The target is glyceraldehyde 3-phosphate phosphatase from Candidatus Altarchaeota.

Target sequence: MKIKAIFFDIDDTLYDSTLQTDMARRNTIRAMIEAGLEIEEDEGIKALNEIVEKFGSNYGYHLNELLREFGYEENPRIIAAGIVAYHSTKIAYLVPFPDTIPTLLKLRDLGYGLGVITDGIAVKQWEKLIRLGLQHFFDSVIISEEIGIEKPNPEMFKIAARKIKCKPEEAIMVGDRIDKDIVGANKVGMLTVQLMHGKHMDEIPKNPDEEPDYIISNLRDILKVLKEIKKRN

Starting nanobody sequence: QVQLQESGGGLVQAGGSLRLSCAASGYTDNLNRSGWYRQAPGKEREFVAAIYDGGGTLYADSVKGRFTISRDNAKNTVYLQMNSLKPEDTAVYYCAARPLGVRGNSYWGQGTQVTVSS

In silico complex, binder last:
């Protein structure tokens, strides 16, 4: 078994995006209440979650809809309070897992190529990597916007392997999403490692394409997986 | 060329415990994932629990907190500790395993009956 490269997702793989989102939405509601919105906090959080689910995270008018749902006239001061709290919280919680950088350093020391396979807007994904302090670790960064396809499309994983100059079967994909990371990597013959973190961690594979080769609870456990792979040689 | 042999099934009252064992023999070095499935009369076989090389575990929602899967590599044996048993847990329990890189289970045991009385 010859593993030459390890690819990572960003959200809920290199940092805790579930926690980031939960705290950002909670602080948004708290700031709006402090600015004059007379609602119960938990009701506000539930409503905001439903609005984001309905309109998508890039909608831009979630807080306007929130006020309308609670019978309020549009109120720029209340909306602005929410916006400030949201963005401030997103920045504050954009920090790597405690073991992210130590793990990436160890993998580099062992001679592995490192890459990213992520869905999203290219400038936003690079902003995440830079704010996390991770921009210099990766030999290949594949972002769905730049190539016009998303995970689990197998071509995205093939492009990643080609850019790092390895065969897919010489690479590992590490991610949290069965339906995207695991399915996509399995289809091209990469080894797959599911990180059991975030809101998707309880999902059970429904078919063989969704089954990871390994599951881990902490990013550093990839070092144990690499040991298991070497024992098979 | 792997053979799986279950043991430890039987009759137990609701609230009780059983421990199932699955001994593997033959060419076992390439096994990557071992698990338990169950089939109640008139129902489809369903996933119960799995253990991966490296120690990761996965459980069906219906058994989380009550069942624990574990492995003894020296004995090539996988265990299922079943606590707080319910009549709904009554089924034939099958051990299954697969090699690394293979999707779906390659090897199955014959099954062991677990019956939970009220």
């Amino acid at each position: 078994m010859k593993i030459k490269a390890i690819f990572f997702d960003i959200d809920d793989t290199l940092y805790d995006s579930t926690l980031q989102t939960d705290m950002a939405r909670r602080n948004t509601i708290r700031a709006m209440i402090e600015a004059g919105l007379e609602i119960e906090e938990d009701e506000g959080i539930k409503a905001l979650n439903e609005i984001v689910e309905k309109f998508g995270s890039n909608y831009g008018y979630h807080l306007n809809e929130l006020l309308r749902e609670f019978g309020y006239e549009e109120n720029p001061r209340i909306i602005a309070a929410g916006i400030v709290a949201y963005h401030s919280t997103k920045i504050a919680y954009l920090v790597p897992f405690p073991d992210t950088i130590p793990t990436l350093l160890k993998l580099r020391d062992l001679g592995y190529g490192l890459g990213v396979i992520t869905d999203g807007i290219a400038v936003k994904q690079w902003e995440k990597l830079i704010r996390l302090g991770l921009q210099h670790f990766f030999d290949s960064v594949i972002i769905s916007e730049e190539i016009g396809i998303e995970k689990p499309n197998p071509e995205m994983f093939k492009i990643a392997a080609r850019k790092i100059k390895c065969k897919p079967e010489e690479a590992i994909m590490v991610g949290d999403r069965i339906d995207k990371d695991i399915v996509g990597a399995n289809k091209v013959g990469m080894l797959t490692v599911q990180l059991m973190h975030g809101k998707h961690m309880d999902e059970i594979p429904k078919n063989p394409d969704e089954e990871p080769d390994y599951i881990i609870s902490n990013l550093r456990d990839i070092l144990k997986v690499l040991k298991e792979i070497k024992k098979r040689n | 060329q792997v053979q799986l042999q279950e043991s430890g099934g039987g009759l137990v009252q609701a609230g009780g415990s059983l421990r199932l064992s699955c001994a593997a023999s033959g060419y076992t070095d390439n096994l990557n994932r071992s698990g338990w499935y169950r089939q109640a009369p008139g129902k489809e076989r369903e996933f119960v629990a799995a253990i991966y090389d490296g120690g990761g575990t996965l459980y069906a929602d219906s058994v989380k907190g009550r069942f624990t899967i574990s492995r003894d590599n020296a004995k090539n044996t996988v265990y299922l500790q079943m606590n707080s048993l319910k009549p709904e847990d009554t089924a034939v329990y099958y051990c299954a395993a697969r090699p690394l890189g293979v999707r779906g289970n390659s090897y199955w045991g014959q099954g062991t009956q677990v019956t939970v009385s009220s």

Nothing here is measured in the laboratory: every structure and every effect on binding is a computed prediction.

The first step is Tyr59Phe in the binder's CDR2 (residues are numbered sequentially along each chain). Tyr59 only grazes target Ile204. Binding is predicted to hold steady versus the starting design, which is retained. Phe59 makes the same marginal contact, so the hydroxyl probably contributes little.

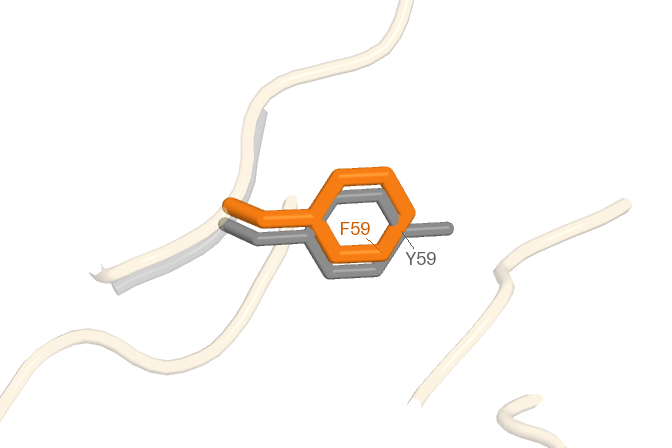
Tyr59Phe is shown with the old side chain gray and the new one orange, and no target residue (blue in the close-ups) lies near enough to be drawn. Each close-up shows one of several predicted models, with close polar atoms joined by dashes; some don't hold up in repeat predictions, and the text doesn't count them.

Asn30Asp/Leu31Met changes two CDR1 residues that hydrogen-bond to target Arg232 through their backbones. The variant is predicted to bind neither more strongly nor more weakly, and is set aside. Both bonds persist, as expected of contacts that do not use the side chain.

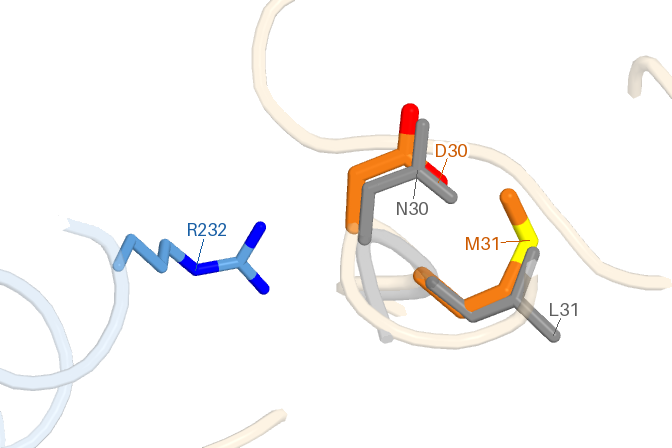
Asn30Asp/Leu31Met is shown with target Arg232.

Leu58Arg/Gly101Arg replaces a CDR2 leucine resting on target Ile204 and a CDR3 glycine that brushes target Asp213. The prediction is a better binder, and it becomes the best design so far. The pose shifts. Arg58 hydrogen-bonds to the target's Gln194 and Glu203 backbone and packs against Pro205, while Arg101 bonds to the Met1 backbone and lies against Met1 and Leu191. Long side chains with hydrogen-bond donors plausibly suit these exposed polar groups, although the gain cannot be assigned to either mutation alone.

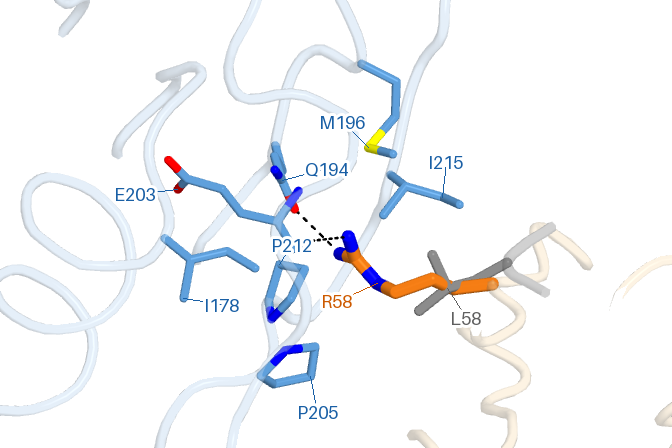
Leu58Arg is shown with nearby target residues, including Gln194, Glu203 and Pro205.

Asp53Gln/Arg58Ser alters that new arginine and a CDR2 aspartate that packs on target Tyr214 and forms a salt bridge with target Arg232. Predicted binding deteriorates sharply versus the best design so far, and the pair is dropped. Gln53 hydrogen-bonds to Arg232 and adds a backbone bond to target Asp213, but Ser58 has no stable contact. Binder Arg98 also loses its bonds to target Pro208, Glu211 and Asp213. The cost may come from either site or from this wider rearrangement.

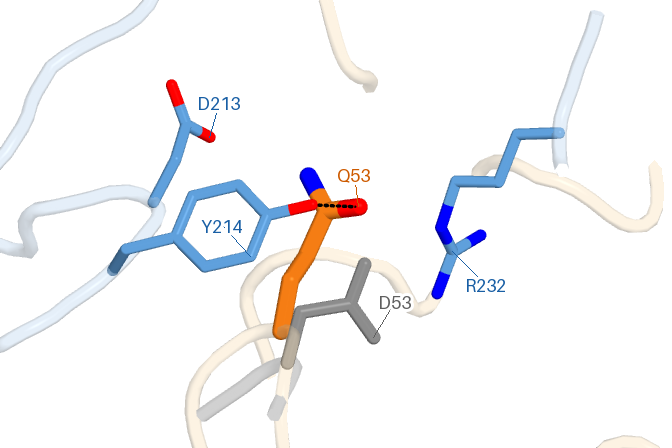
Asp53Gln is shown with target Asp213, Tyr214 and Arg232.

Val102Ala shortens a CDR3 residue that has no consistent target contact. This variant is predicted to be the stronger binder and is carried forward. Ala102 packs against target Asn186, although binder Arg33 and Arg101 each give up a contact. The smaller side chain may let the loop settle closer to the target.

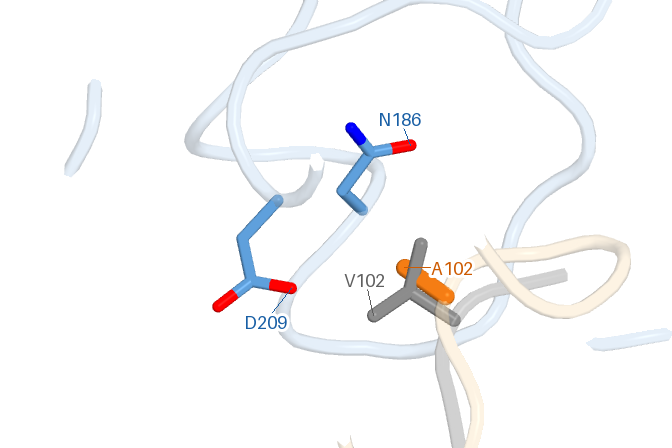
Val102Ala is shown with target Asn186 and Asp209.

In Asn32Asp/Tyr52Phe, the CDR1 asparagine barely reaches target Arg232, while the CDR2 tyrosine hydrogen-bonds to target Glu211 and packs on Glu211, Pro212 and Ile215. The result is a much worse binder in prediction, and neither mutation is kept. Phe52 packs along target residues 212 to 215 but lacks the hydroxyl to bond with Glu211. Asp32 places a negative charge beside target Asp213. Both the repulsion and the missing bond are plausible causes.

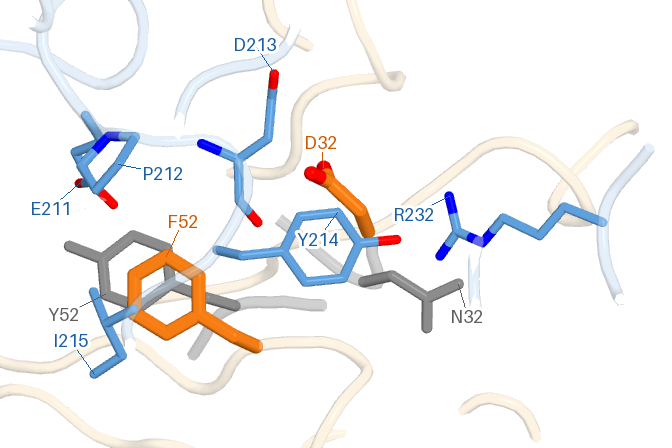
Asn32Asp/Tyr52Phe is shown with target Glu211 to Ile215 and Arg232.

Gly54Tyr/Ala102Arg enlarges two small residues: the CDR2 glycine bonds to target Glu228 through its backbone, and the alanine rests on target Asn186. Predicted binding deteriorates, so the best design so far stands. Tyr54 hardly touches Glu228, and the backbone bond is gone. Arg102 keeps the Asn186 contact and forms a salt bridge with target Asp209, but the pair still loses overall. Added bulk may disturb the fit of either loop.

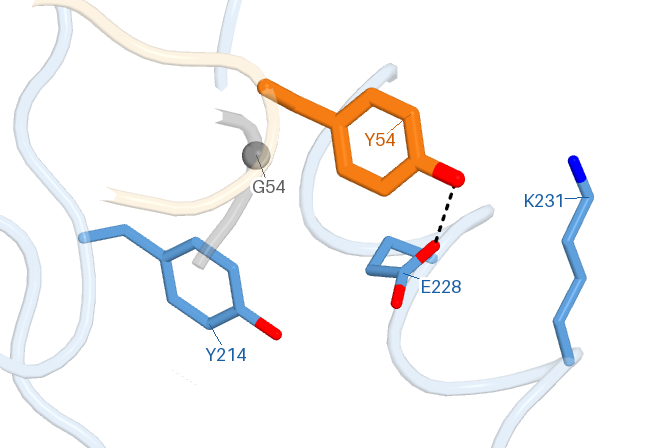
Gly54Tyr is shown with target Tyr214, Glu228 and Lys231.

Asn30Ser/Gly104Thr changes a CDR1 and a CDR3 residue, neither in steady contact with the target at this stage. The variant is predicted to bind more strongly and becomes the best design so far. Thr104 packs on target Pro208, and Ser30 skims target Arg232. In a shifted pose, binder Leu31 and Asn32 regain hydrogen bonds to Arg232 and the Asp213 backbone, and binder Arg33 forms a salt bridge with target Glu211. The benefit may lie as much in this repositioning as in the new side chains.

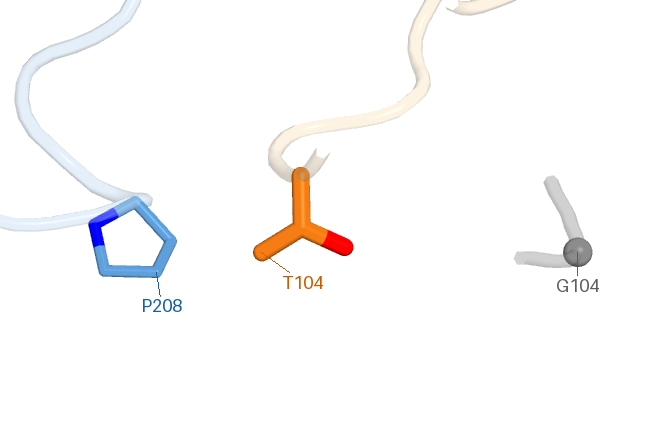
Gly104Thr is shown with target Pro208, with the old binder laid onto the new pose.

Asp29Asn/Asp53Gly removes two negative charges. Asp29, in CDR1, lies at the fringe of target Arg232. Asp53 pairs with Arg232 and packs on target Tyr214, but also sits near the like charge of target Glu228. The change is predicted to be neutral and is not adopted. Asn29 remains peripheral, Gly53 makes only faint contacts, and binder Asn32 gains a bond to Arg232. That bond and relief from Glu228 may offset the lost salt bridge.

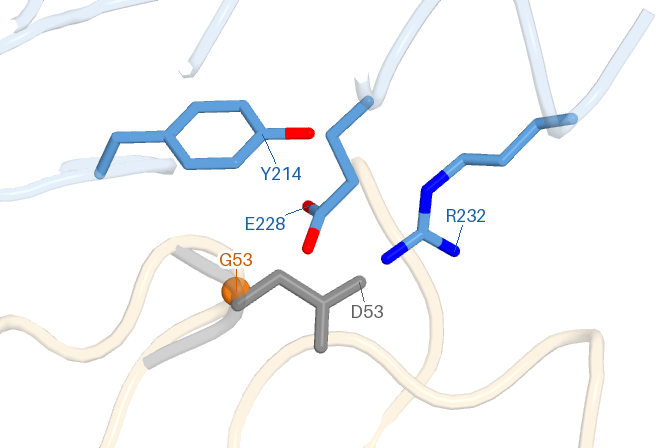
Asp53Gly is shown with target Tyr214, Glu228 and Arg232.

Asp53Ile/Tyr59Phe replaces the same aspartate along with the tyrosine that grazes target Ile204. Modelled binding deteriorates versus the best design so far, and the variant is discarded. Ile53 packs against target Glu228 with no bond to Arg232, while Phe59 stays marginal. Because Tyr59Phe was neutral in the starting design, isoleucine is the likelier cause. A branched hydrophobic group probably fits poorly between charged residues.

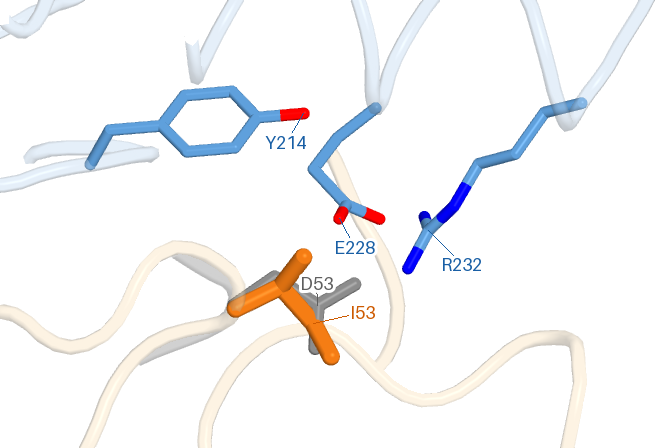
Asp53Ile is shown with target Tyr214, Glu228 and Arg232.

Arg103Thr replaces a CDR3 arginine that hydrogen-bonds to target Asn186, packs on Asn186 and Pro208, and forms a salt bridge with Asp213. The variant is predicted to be the weaker binder, so Arg103 stays. Thr103 scarcely reaches Asn186, and the pose shifts, breaking the CDR1 bonds gained with Asn30Ser/Gly104Thr. Binder Arg33 switches from target Glu211 to Asp213. Arginine's reach and charge appear to help hold the binder in position.

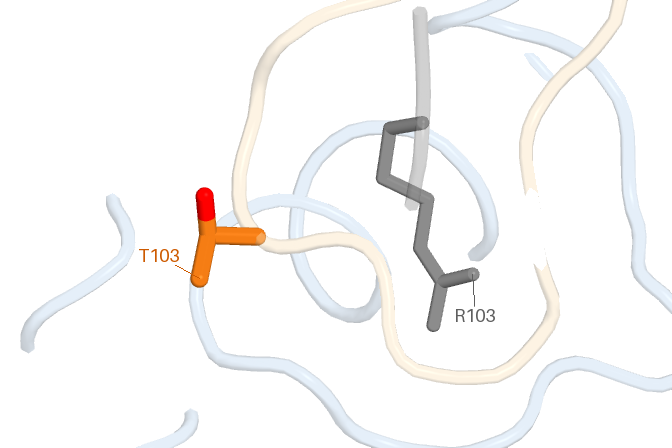
Arg103Thr is shown with the old binder laid onto the new pose and no target residue near enough to draw.

Ser30Ala/Arg101Tyr changes the serine skimming target Arg232 and an arginine that now bonds to the backbones of target Glu169 and Gly189. Arg101 also packs on target Leu191 and bonds to Asp213 through its own backbone. The prediction is a far worse binder, and it is not retained. Neither new residue holds a contact, and the pose shifts with the loss of the same CDR1 bonds. Arg101 is the likelier loss, since tyrosine cannot reproduce its several hydrogen-bond donors, but the mutations are not tested separately.

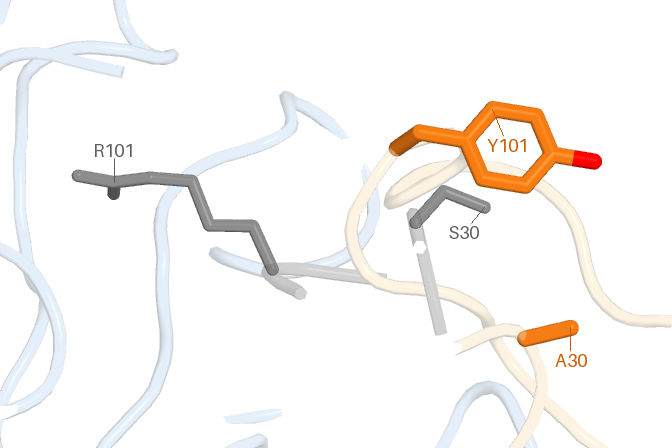
Ser30Ala/Arg101Tyr is shown with the old binder laid onto the new pose and no target residue near enough to draw.

Arg58Ser/Arg103Ile replaces two arginines, one contacting target Gln194 and Glu203 to Pro205, the other Asn186, Pro208 and Asp213. Predicted binding deteriorates steeply, and the best design so far is unchanged. The variant cannot be placed reliably on the target, so its contacts are unknown. Removing two sets of polar contacts together may leave too little to fix its orientation.

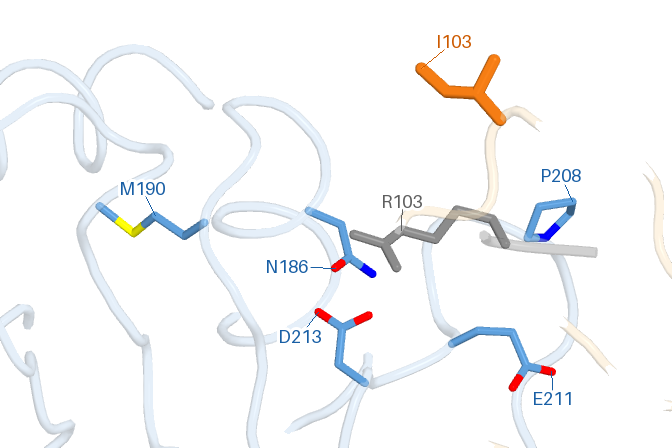
Arg103Ile is shown laid onto the earlier design's pose, with target Asn186, Met190, Pro208, Glu211 and Asp213.

Asp53Ser/Arg58Asn changes the aspartate paired with target Arg232 and the arginine bonded to target Gln194 and Glu203. The variant is predicted to bind about equally well and is not adopted. Ser53 and binder Asn32 both hydrogen-bond to Arg232, while Asn58 packs on target Ile215. Arg58 is therefore replaceable in this setting, perhaps because the new contacts and the loss of repulsion from target Glu228 compensate.

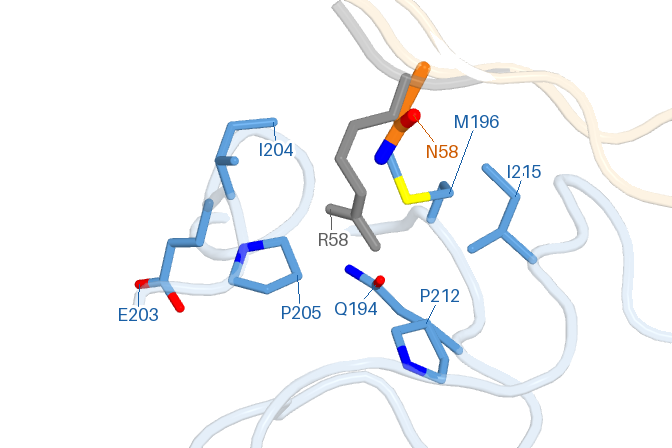
Arg58Asn is shown with nearby target residues, including Gln194, Glu203 and Ile215.

The best design overall carries Asn30Ser/Leu58Arg/Gly101Arg/Val102Ala/Gly104Thr. It is predicted to bind far better than the starting nanobody, with a confidently modelled interface.

Final sequence: QVQLQESGGGLVQAGGSLRLSCAASGYTDSLNRSGWYRQAPGKEREFVAAIYDGGGTRYADSVKGRFTISRDNAKNTVYLQMNSLKPEDTAVYYCAARPLRARTNSYWGQGTQVTVSS

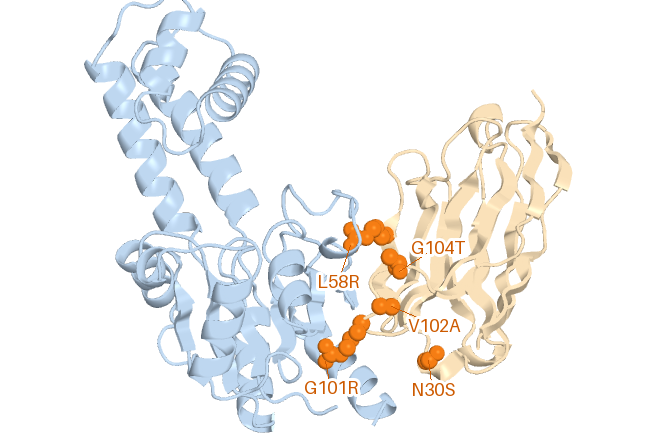
The final complex is shown with the target pale blue, the binder pale orange and the side chains that differ from the start as orange spheres.

The predictions favor a binder that meets the target's acidic Glu211 and Asp213 with positive charge, supplied here by Arg33, Arg98 and Arg103, and reaches exposed target backbone with Arg101. Arg103 has the most direct support. Binder Tyr52 and Leu100 provide packing around target Tyr214, and Phe47 covers target Ile204, although Phe47 and Leu100 are never varied. Alanine is favored over valine at binder position 102, and the pairing of Ser30 with Thr104 is beneficial.

Position 58 accepts arginine, or asparagine alongside Ser53, whereas both variants with Ser58 fare badly. Position 53 tolerates aspartate, serine or glycine, and the variants with larger residues there do worse. On evidence from paired mutations, the predictions also discourage a negative charge at 32 near target Asp213, loss of the Tyr52 hydroxyl, an aromatic ring at 101, and added bulk at 54 and 102.